Interviewer: The target is a cold-shock protein from Pseudomonadota, with this sequence: MSTGIVKWFNSTKGYGFIQPDDGSADVFLHISAVERAGMSNIGEGKKVSFDVERGRTGKTAAVNLTAL

The starting nanobody is: QVQLVESGGGLVQAGGSLRLSCAASGSLAGIDFLGWYRQAPGKQRELVAVIYDSGSKIYADSVEGRSTISSDNAKNTVYLQLSSLKPEDTAVYYCNALRLPSPRSRNPADYWGQGTQVTVSS

Structure prediction before any mutation:
């Protein structure tokens, strides 16, 4: 479980990035994770907790999003 | 590069079913998200369903329990099965493929099909 702040989110494209609090690399945020979390608005500065899910290519995306 | 072509749309009575197909030209290798979006007249485009490369599938609340997304990697095709269709499901349905950033490409790359019309009569 990690925490961070939404760096930006483009609702038209359906994705953005989270800047982790620990200073690690930005984490990709897909609109599906936002919708699964039941969040109605997500944008720059929103504080969140999240887990990181790794795909078969080794690339990662945020999952299990929760507003803080 | 990837070109996406949707098919399977049409006119259907409420309560009916449709299976949408999205054929990709070129390889889906390196594609991290495959999904379906829809846009009704006068509304913003919205997520319907998506498959992440991990195998995770996520559905919008409006279609959960009434839709199934799947893929056939050998055919470079993604499918959306819609059932118990309602007039509010009327929209143009778009296939989308998304490649996440890598060391050689720092921005995501997204690919969209031209859409297929689904019309549900009451």
């Amino acid at each position: 479980m990690s925490t961070g702040i939404v760096k930006w989110f483009n609702s038209t494209k359906g994705y953005g990035f989270i800047q982790p609090d620990d200073g690690s690399a930005d984490v990709f945020l897909h609109i599906s994770a936002v919708e699964r979390a039941g969040m109605s608005n997500i944008g720059e500065g929103k504080k969140v907790s999240f887990d990181v899910e790794r795909g078969r290519t080794g690339k990662t995306a945020a999952v299990n999003l929760t507003a803080l | 590069q990837v070109q996406l072509v949707e098919s399977g749309g049409g006119l259907v009575q409420a309560g009916g079913s449709l299976r949408l197909s999205c054929a990709a030209s070129g390889s889906l290798a390196g594609i991290d998200f495959l999904g379906w979006y829809r846009q009704a007249p006068g509304k913003q485009r919205e997520l319907v369903a998506v498959i992440y490369d991990s195998g995770s599938k996520i559905y919008a609340d409006s279609v959960e329990g009434r839709s199934t997304i799947s893929s056939d990697n050998a055919k470079n095709t993604v499918y959306l099965q819609l059932s118990s269709l309602k007039p509010e499901d009327t929209a143009v349905y778009y296939c989308n493929a998304l490649r996440l950033p890598s060391p050689r490409s720092r921005n995501p790359a997204d690919y969209w099909g031209q859409g297929t019309q689904v019309t549900v009569s009451s």

All structures and effects on binding here are computed estimates, untested by experiment.

Interviewer: Numbering sequentially along each chain, take binder mutations Y to F at position 52 and L to K at position 100. In CDR2, Y52 hydrogen-bonds to the backbone of target E53, G55 and K59. In CDR3, L100 rests against target F28 and K59. Is this variant favourable?

Designer: Strongly unfavourable, by prediction. No reliable binding pose emerges. Losing a hydroxyl or putting a positive charge beside target K59 could each be responsible.

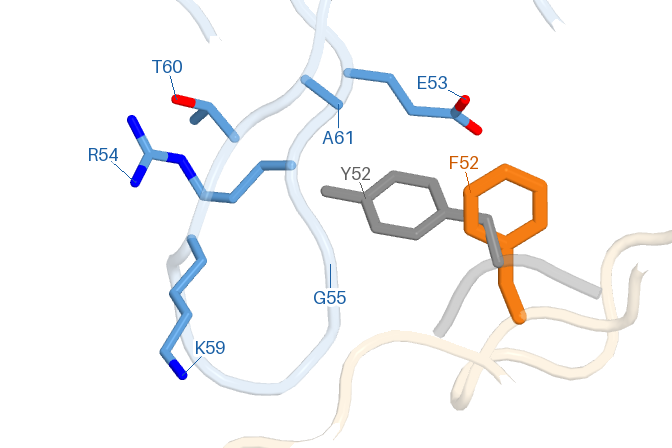
Y to F at position 52, laid onto the earlier pose near target E53, G55 and K59, with the old side chain gray, the new one orange and target residues blue. These views use one predicted model apiece and draw its polar contacts as dashes; the description keeps to bonds found in a majority of the models.

Interviewer: What about Y to F at position 52 alone, removing the hydroxyl near that target backbone? Better or worse than the running best?

Designer: Much worse in the model, again without a dependable pose. Only the hydroxyl differs, so its hydrogen bonds probably help anchor this particular design.

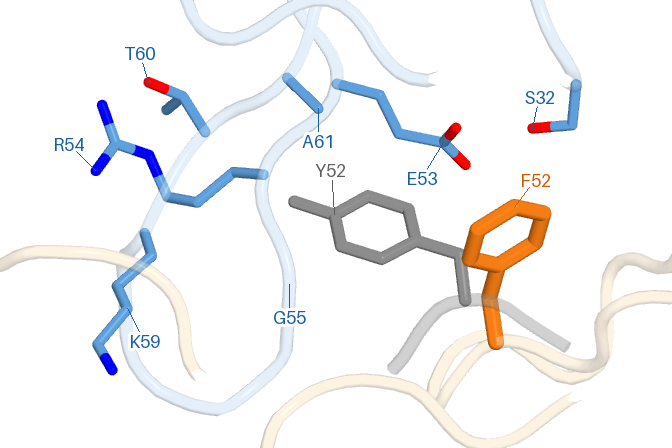
Y to F at position 52, laid onto the earlier pose near target E53, G55 and K59.

Interviewer: In CDR3, take L to V at position 98, L to S at 100 and P to L at 108. Together the originals cover target Y15, F17 and F28. Which way does affinity shift?

Designer: Predicted affinity falls steeply, and the placement becomes uncertain. Shrinking two leucines and replacing a rigid proline may spoil the fit over those aromatic rings, though no single mutation can be blamed.

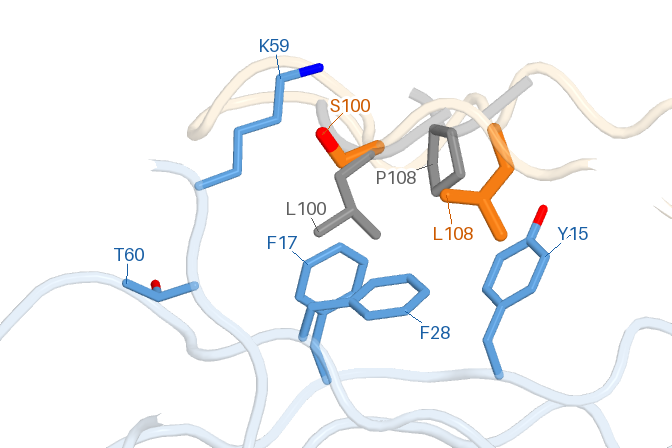
P to L at 108 and L to S at 100, laid onto the earlier pose near target Y15, F17 and F28.

Interviewer: Consider D to Q at position 32, F to W at 33 and I to L at 58. In CDR1, D32 forms a salt bridge with target K59, and F33 contacts target F28, H30 and A61. In CDR2, I58 touches target S32. Do these compromise binding?

Designer: Yes, severely, the model suggests, with no convincing pose. Glutamine gives up the charge pairing and tryptophan may be too bulky, but their effects can't be separated.

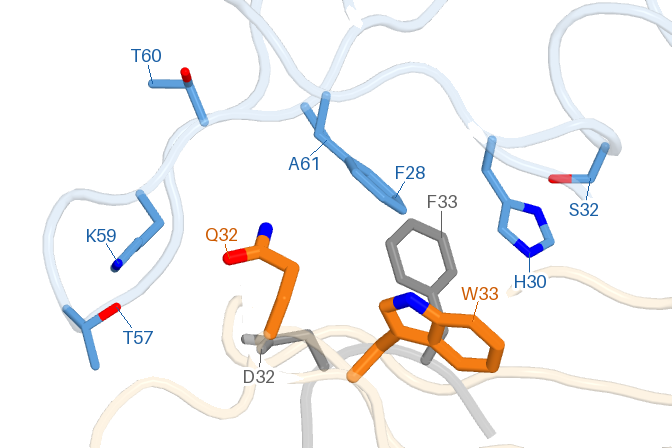
F to W at 33 and D to Q at 32, near target F28, H30 and K59.

Interviewer: How would you rate F to D at position 33, I to P at 58 and S to P at 102? The first two make the target contacts just mentioned, while S102 grazes target K59.

Designer: Very unfavourable for predicted binding, and the complex is poorly defined. Aspartate puts a charge where a ring packed, and the prolines may distort the backbone.

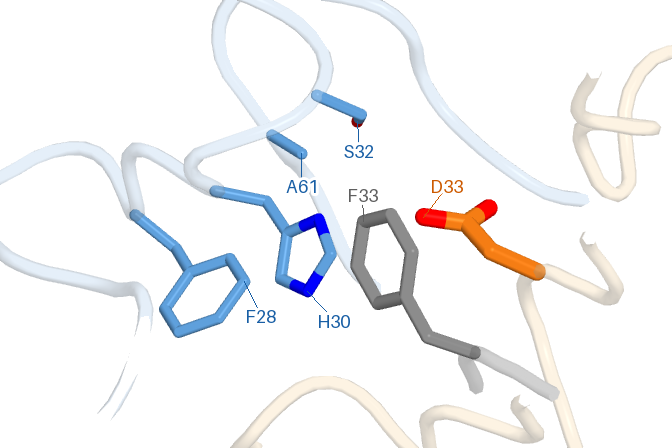
F to D at 33, near target F28, H30 and A61.

Interviewer: Would you order S to G at position 54 with L to F at 100? Binder S54 hydrogen-bonds to target E53, and L100 lies against target F28 and K59.

Designer: No, binding is expected to drop. F100 keeps leucine's contacts, but G54 only brushes the target, and binder Y52 loses hydrogen bonds to the backbone of target E53 and G55. Despite new bonds from the binder's backbone to target E53, CDR2 may be less well held.

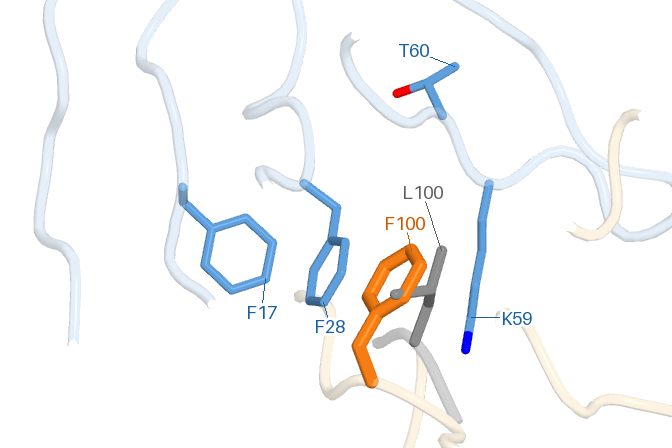
L to F at 100, near target F17, F28 and K59.

Interviewer: Predict the direction for L to E at position 98, where leucine sits against target Y15 and F28.

Designer: Sharply downward in the prediction, with no trustworthy pose. Burying a carboxylate against aromatic rings probably costs its hydration without supplying a partner.

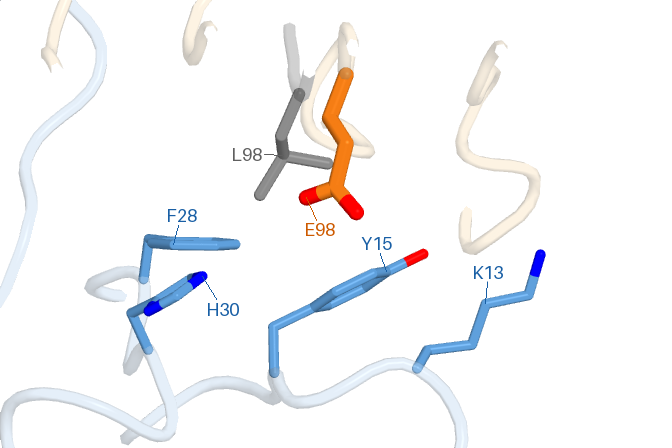
L to E at 98, near target Y15, F28 and H30.

Interviewer: Does binding suffer with G to V at position 30, F to L at 33 and L to D at 100? Binder G30 skims target K59, while F33 and L100 both meet target F28.

Designer: No, it is predicted to roughly match the running best, which stays. The pose shifts, V30 makes no lasting contact, and L33 keeps target F28 and H30 but loses A61. D100 forms a salt bridge with target K59, perhaps offsetting lost packing.

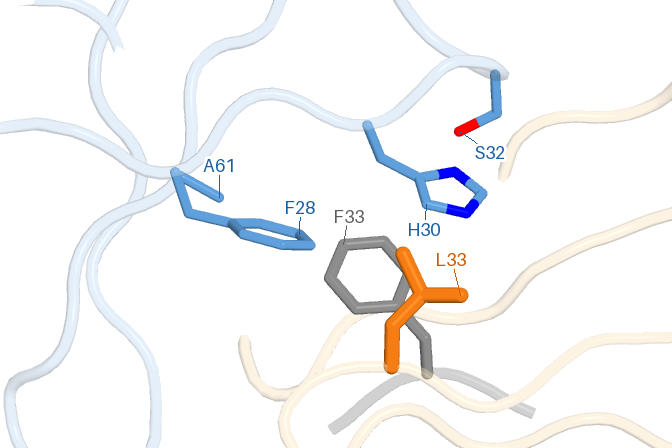
F to L at 33, near target F28, H30 and A61.

Interviewer: Is L to E at position 100 favourable on its own? Leucine packs there against target F28 and K59.

Designer: Unfavourable, as modelled. The pose moves, E100 finds no stable partner, and binder F33 and Y37 lose contact with target H30. An acid here evidently isn't assured of pairing with target K59, so the packing may go uncompensated.

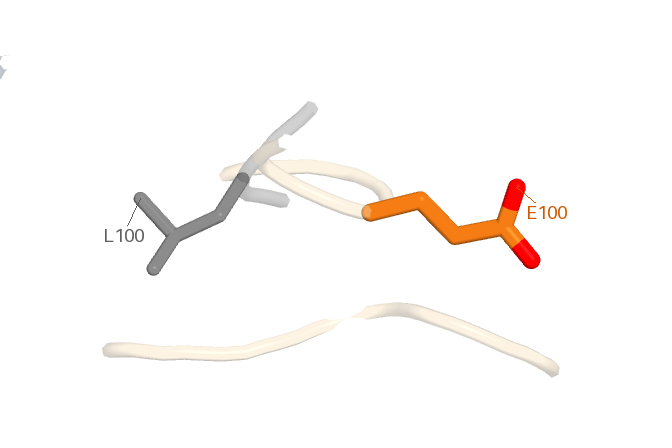
L to E at 100, with the old binder laid onto the new pose and no target residue close enough to draw.

Interviewer: Take L to D at position 100 with P to D at 101. L100 meets target F28 and K59, and P101 rests on target F17. Better or worse?

Designer: Far worse for predicted binding. D100 still touches target F28 but forms no salt bridge, and D101 leaves target F17, only grazing K59. Two adjacent acids probably suit this aromatic surface poorly.

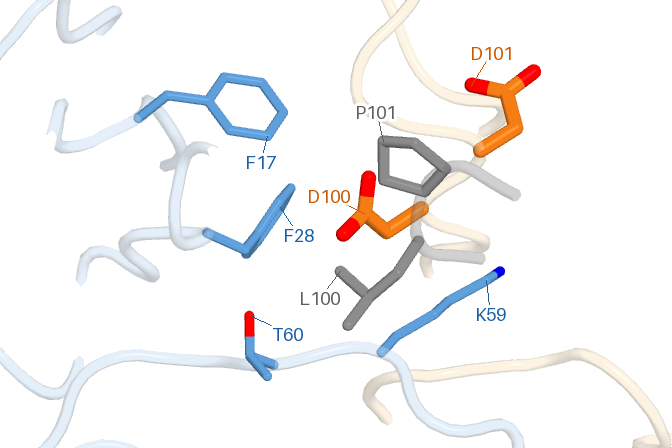
L to D at 100 and P to D at 101, near target F17, F28 and K59.

Interviewer: Where does affinity go with Y to K at position 52 and S to E at 102? Y52 bonds to the target backbone and packs against target E53 and A61, while S102 hardly reaches target K59.

Designer: Upward, by prediction, so this becomes the running best. K52 forms a salt bridge with target E53, and E102 stays peripheral. Framework R45 gains a hydrogen bond to the backbone of target T12, though binder F33 loses some packing. The salt bridge is a plausible cause, but neither mutation is isolated.

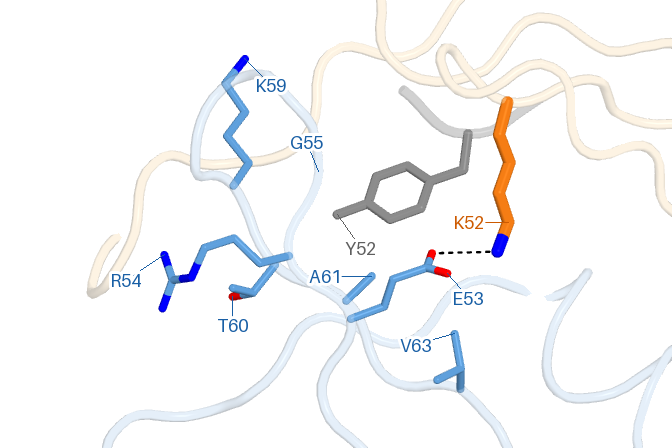
Y to K at 52, near target E53, G55 and A61.

Interviewer: From there, take I to R at position 58, L to I at 100 and P to Y at 108. I58 now touches target S32 and R36, L100 target F28 and K59, and P108 target Y15 and F28. Is binding compromised?

Designer: Yes, heavily, in the model. I100 preserves the contacts, but R58 puts a positive charge beside target R36, and Y108 only skims target Y15. Repulsion and lost packing could both contribute.

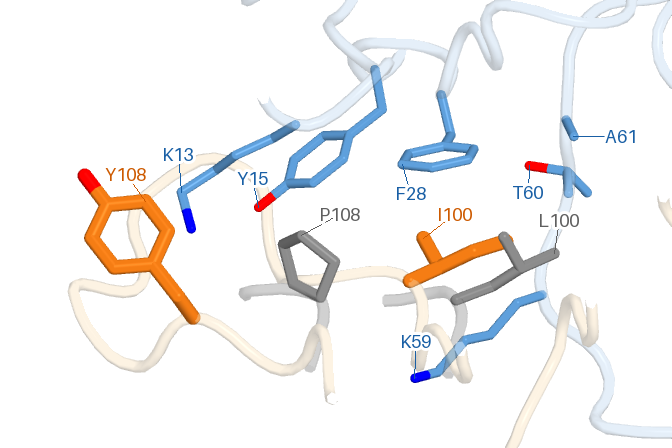
L to I at 100 and P to Y at 108, near target Y15, F28 and K59.

Interviewer: Assess K to F at position 52, P to S at 108 and A to Y at 109. K52 pairs with target E53, P108 sits on target Y15 and F28, and A109 has no consistent contact.

Designer: Highly unfavourable by prediction, with no credible pose. The variant removes both a salt bridge and a packing proline, so the cause is ambiguous.

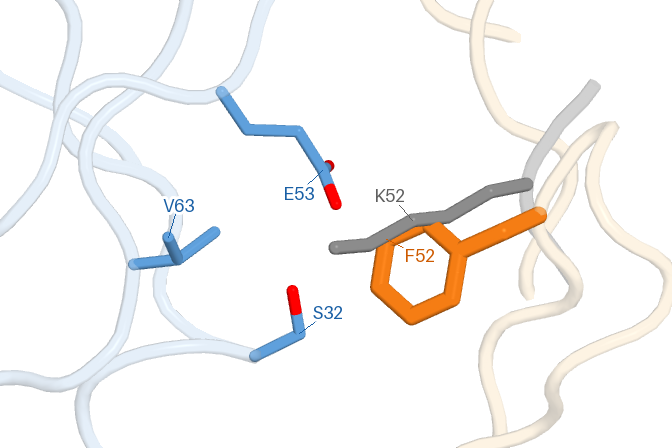
K to F at 52, laid onto the earlier pose near target S32, E53 and V63.

Interviewer: Is it worth ordering I to F at position 58, L to I at 98 and S to R at 105? I58 contacts target S32 and R36, L98 target Y15, F28 and H30, and S105 nothing steadily.

Designer: Yes, predicted binding improves, and all three are carried forward. F58 spans target S32, E35 and R36, I98 keeps target Y15 and F28, and R105 stays free. Binder F33 also regains target F28. The larger ring at 58 may cover the target's helix better, though the credit can't be divided.

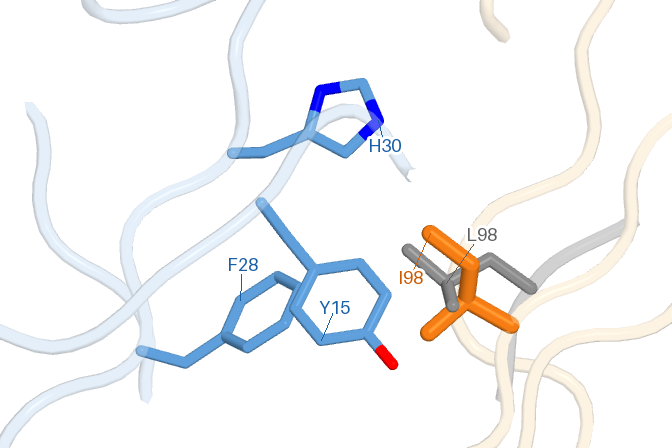
L to I at 98, near target Y15, F28 and H30.

Interviewer: Which direction for I to V at position 98 with R to P at 104? I98 lies on target Y15 and F28, and R104 has no regular partner.

Designer: Neither; computed affinity is about unchanged, and the running best stands. V98 reaches both rings and P104 stays off the target. A smaller hydrophobic side chain seems adequate at 98 here.

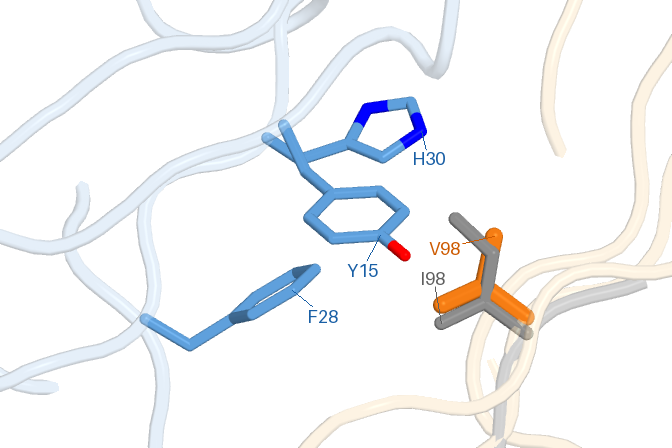
I to V at 98, near target Y15, F28 and H30.

Interviewer: Does R to S at position 104, the same unengaged arginine, compromise binding?

Designer: No, the prediction is level with the running best, so it isn't adopted. Serine makes no steady contact either, suggesting this position contributes little.

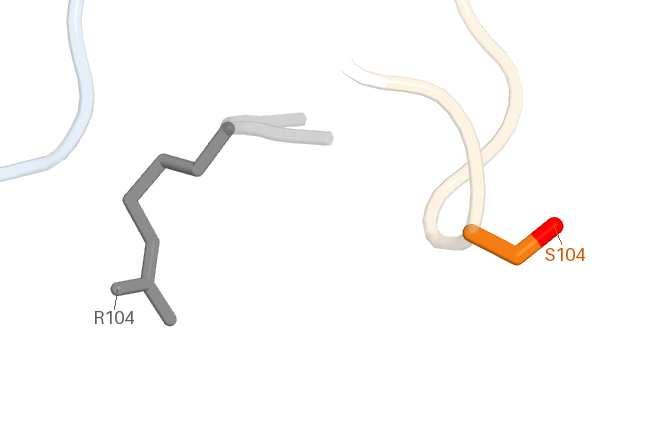
R to S at 104, with the old binder laid onto the new pose and no target residue close enough to draw.

Interviewer: Is K to F at position 52 favourable by itself, replacing the salt bridge to target E53?

Designer: Favourable in the model, giving a new running best. F52 packs against target E53, R54, G55 and A61, and binder D53 gains a bond to the backbone of target T57. Broad packing seems to outweigh the charge pair. The same residue fared badly in the starting design, so the intervening mutations at 58, 98, 102 and 105 presumably matter, though the contacts don't show how.

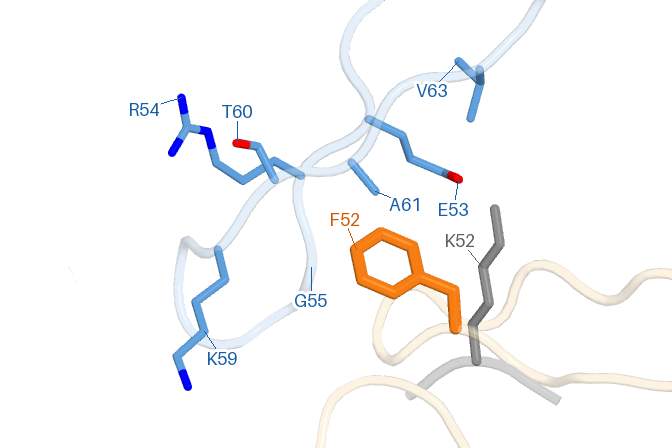
K to F at 52, near target E53, R54, G55 and A61.

Interviewer: Consider D to Y at position 32 with F to L at 33. Binder D32 pairs with target K59, and F33 contacts target F28, H30 and A61. Better or worse?

Designer: Predicted binding is much worse. Y32 packs against target F28, K59 and A61 without the salt bridge, L33 keeps only target H30, and binder F52 loses target E53 and R54. Since L33 was tolerated in another combination, tyrosine may be the disruption, but that isn't established.

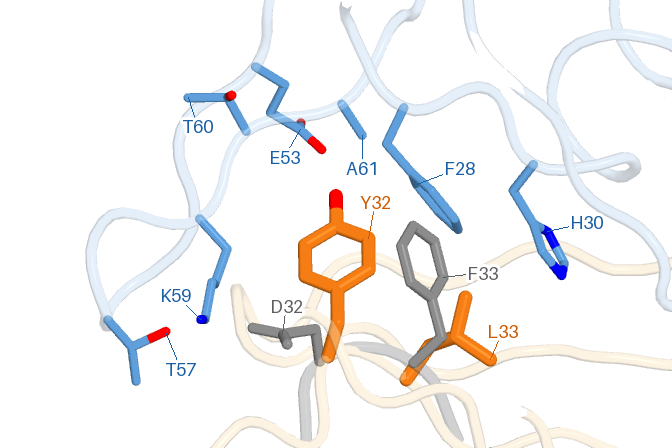
D to Y at 32 and F to L at 33, near target F28, H30, K59 and A61.

Interviewer: How does affinity move with R to K at position 99, L to R at 100 and P to D at 101? R99 brushes target K59, L100 meets target F28 and K59, and P101 covers target F17.

Designer: Far downward, as computed. R100 retains the packing and bonds to the backbone of target T60, but K99 disengages, D101 leaves target F17, and binder D32 loses its salt bridge to target K59. These charges may unsettle both the aromatic patch and the pairing beside it.

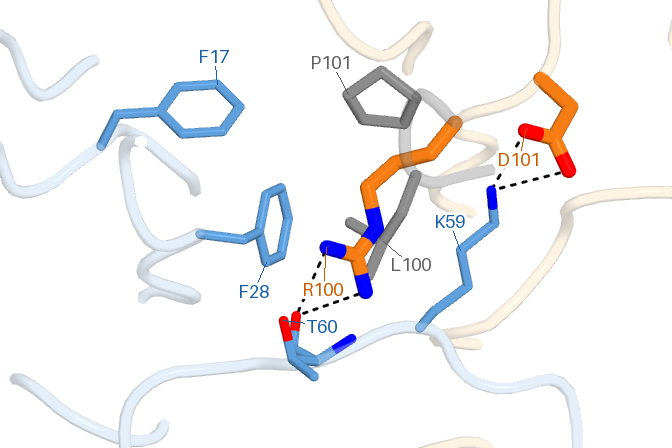
L to R at 100 and P to D at 101, near target F17, F28 and K59.

Interviewer: Which design comes out best overall?

Designer: The one carrying F52, F58, I98, E102 and R105. It is predicted to bind far better than the start, with a confidently modelled interface.

Its sequence is: QVQLVESGGGLVQAGGSLRLSCAASGSLAGIDFLGWYRQAPGKQRELVAVIFDSGSKFYADSVEGRSTISSDNAKNTVYLQLSSLKPEDTAVYYCNAIRLPEPRRRNPADYWGQGTQVTVSS

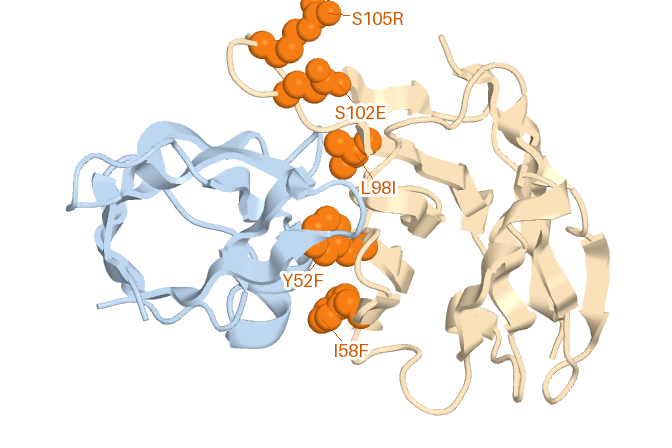
The whole final complex, with the target pale blue, the binder pale orange and side chains that differ from the start as orange spheres.

Interviewer: What does this target want from a binder?

Designer: The predictions favour nonpolar cover over target Y15, F17 and F28, supplied by binder F33, I98, L100, P101 and P108. Isoleucine or valine serves at 98. Around that patch, they favour acids facing lysines, with binder D32 at target K59 and D110 at target K13.

In CDR2, the best design uses F52 against target E53 through G55, F58 against the helix bearing target R36, and serines at 54 and 56 that hydrogen-bond to target E53. Binder D53 pairs with target R56. Position 52 depends on its surroundings, so recheck it whenever other residues change, whereas 104 appears tolerant.

The models argue against glutamate at 98 or 100. More tentatively, since these changes came in combinations, avoid replacing binder D32, P101 or P108, or placing a positive charge at 58 beside target R36.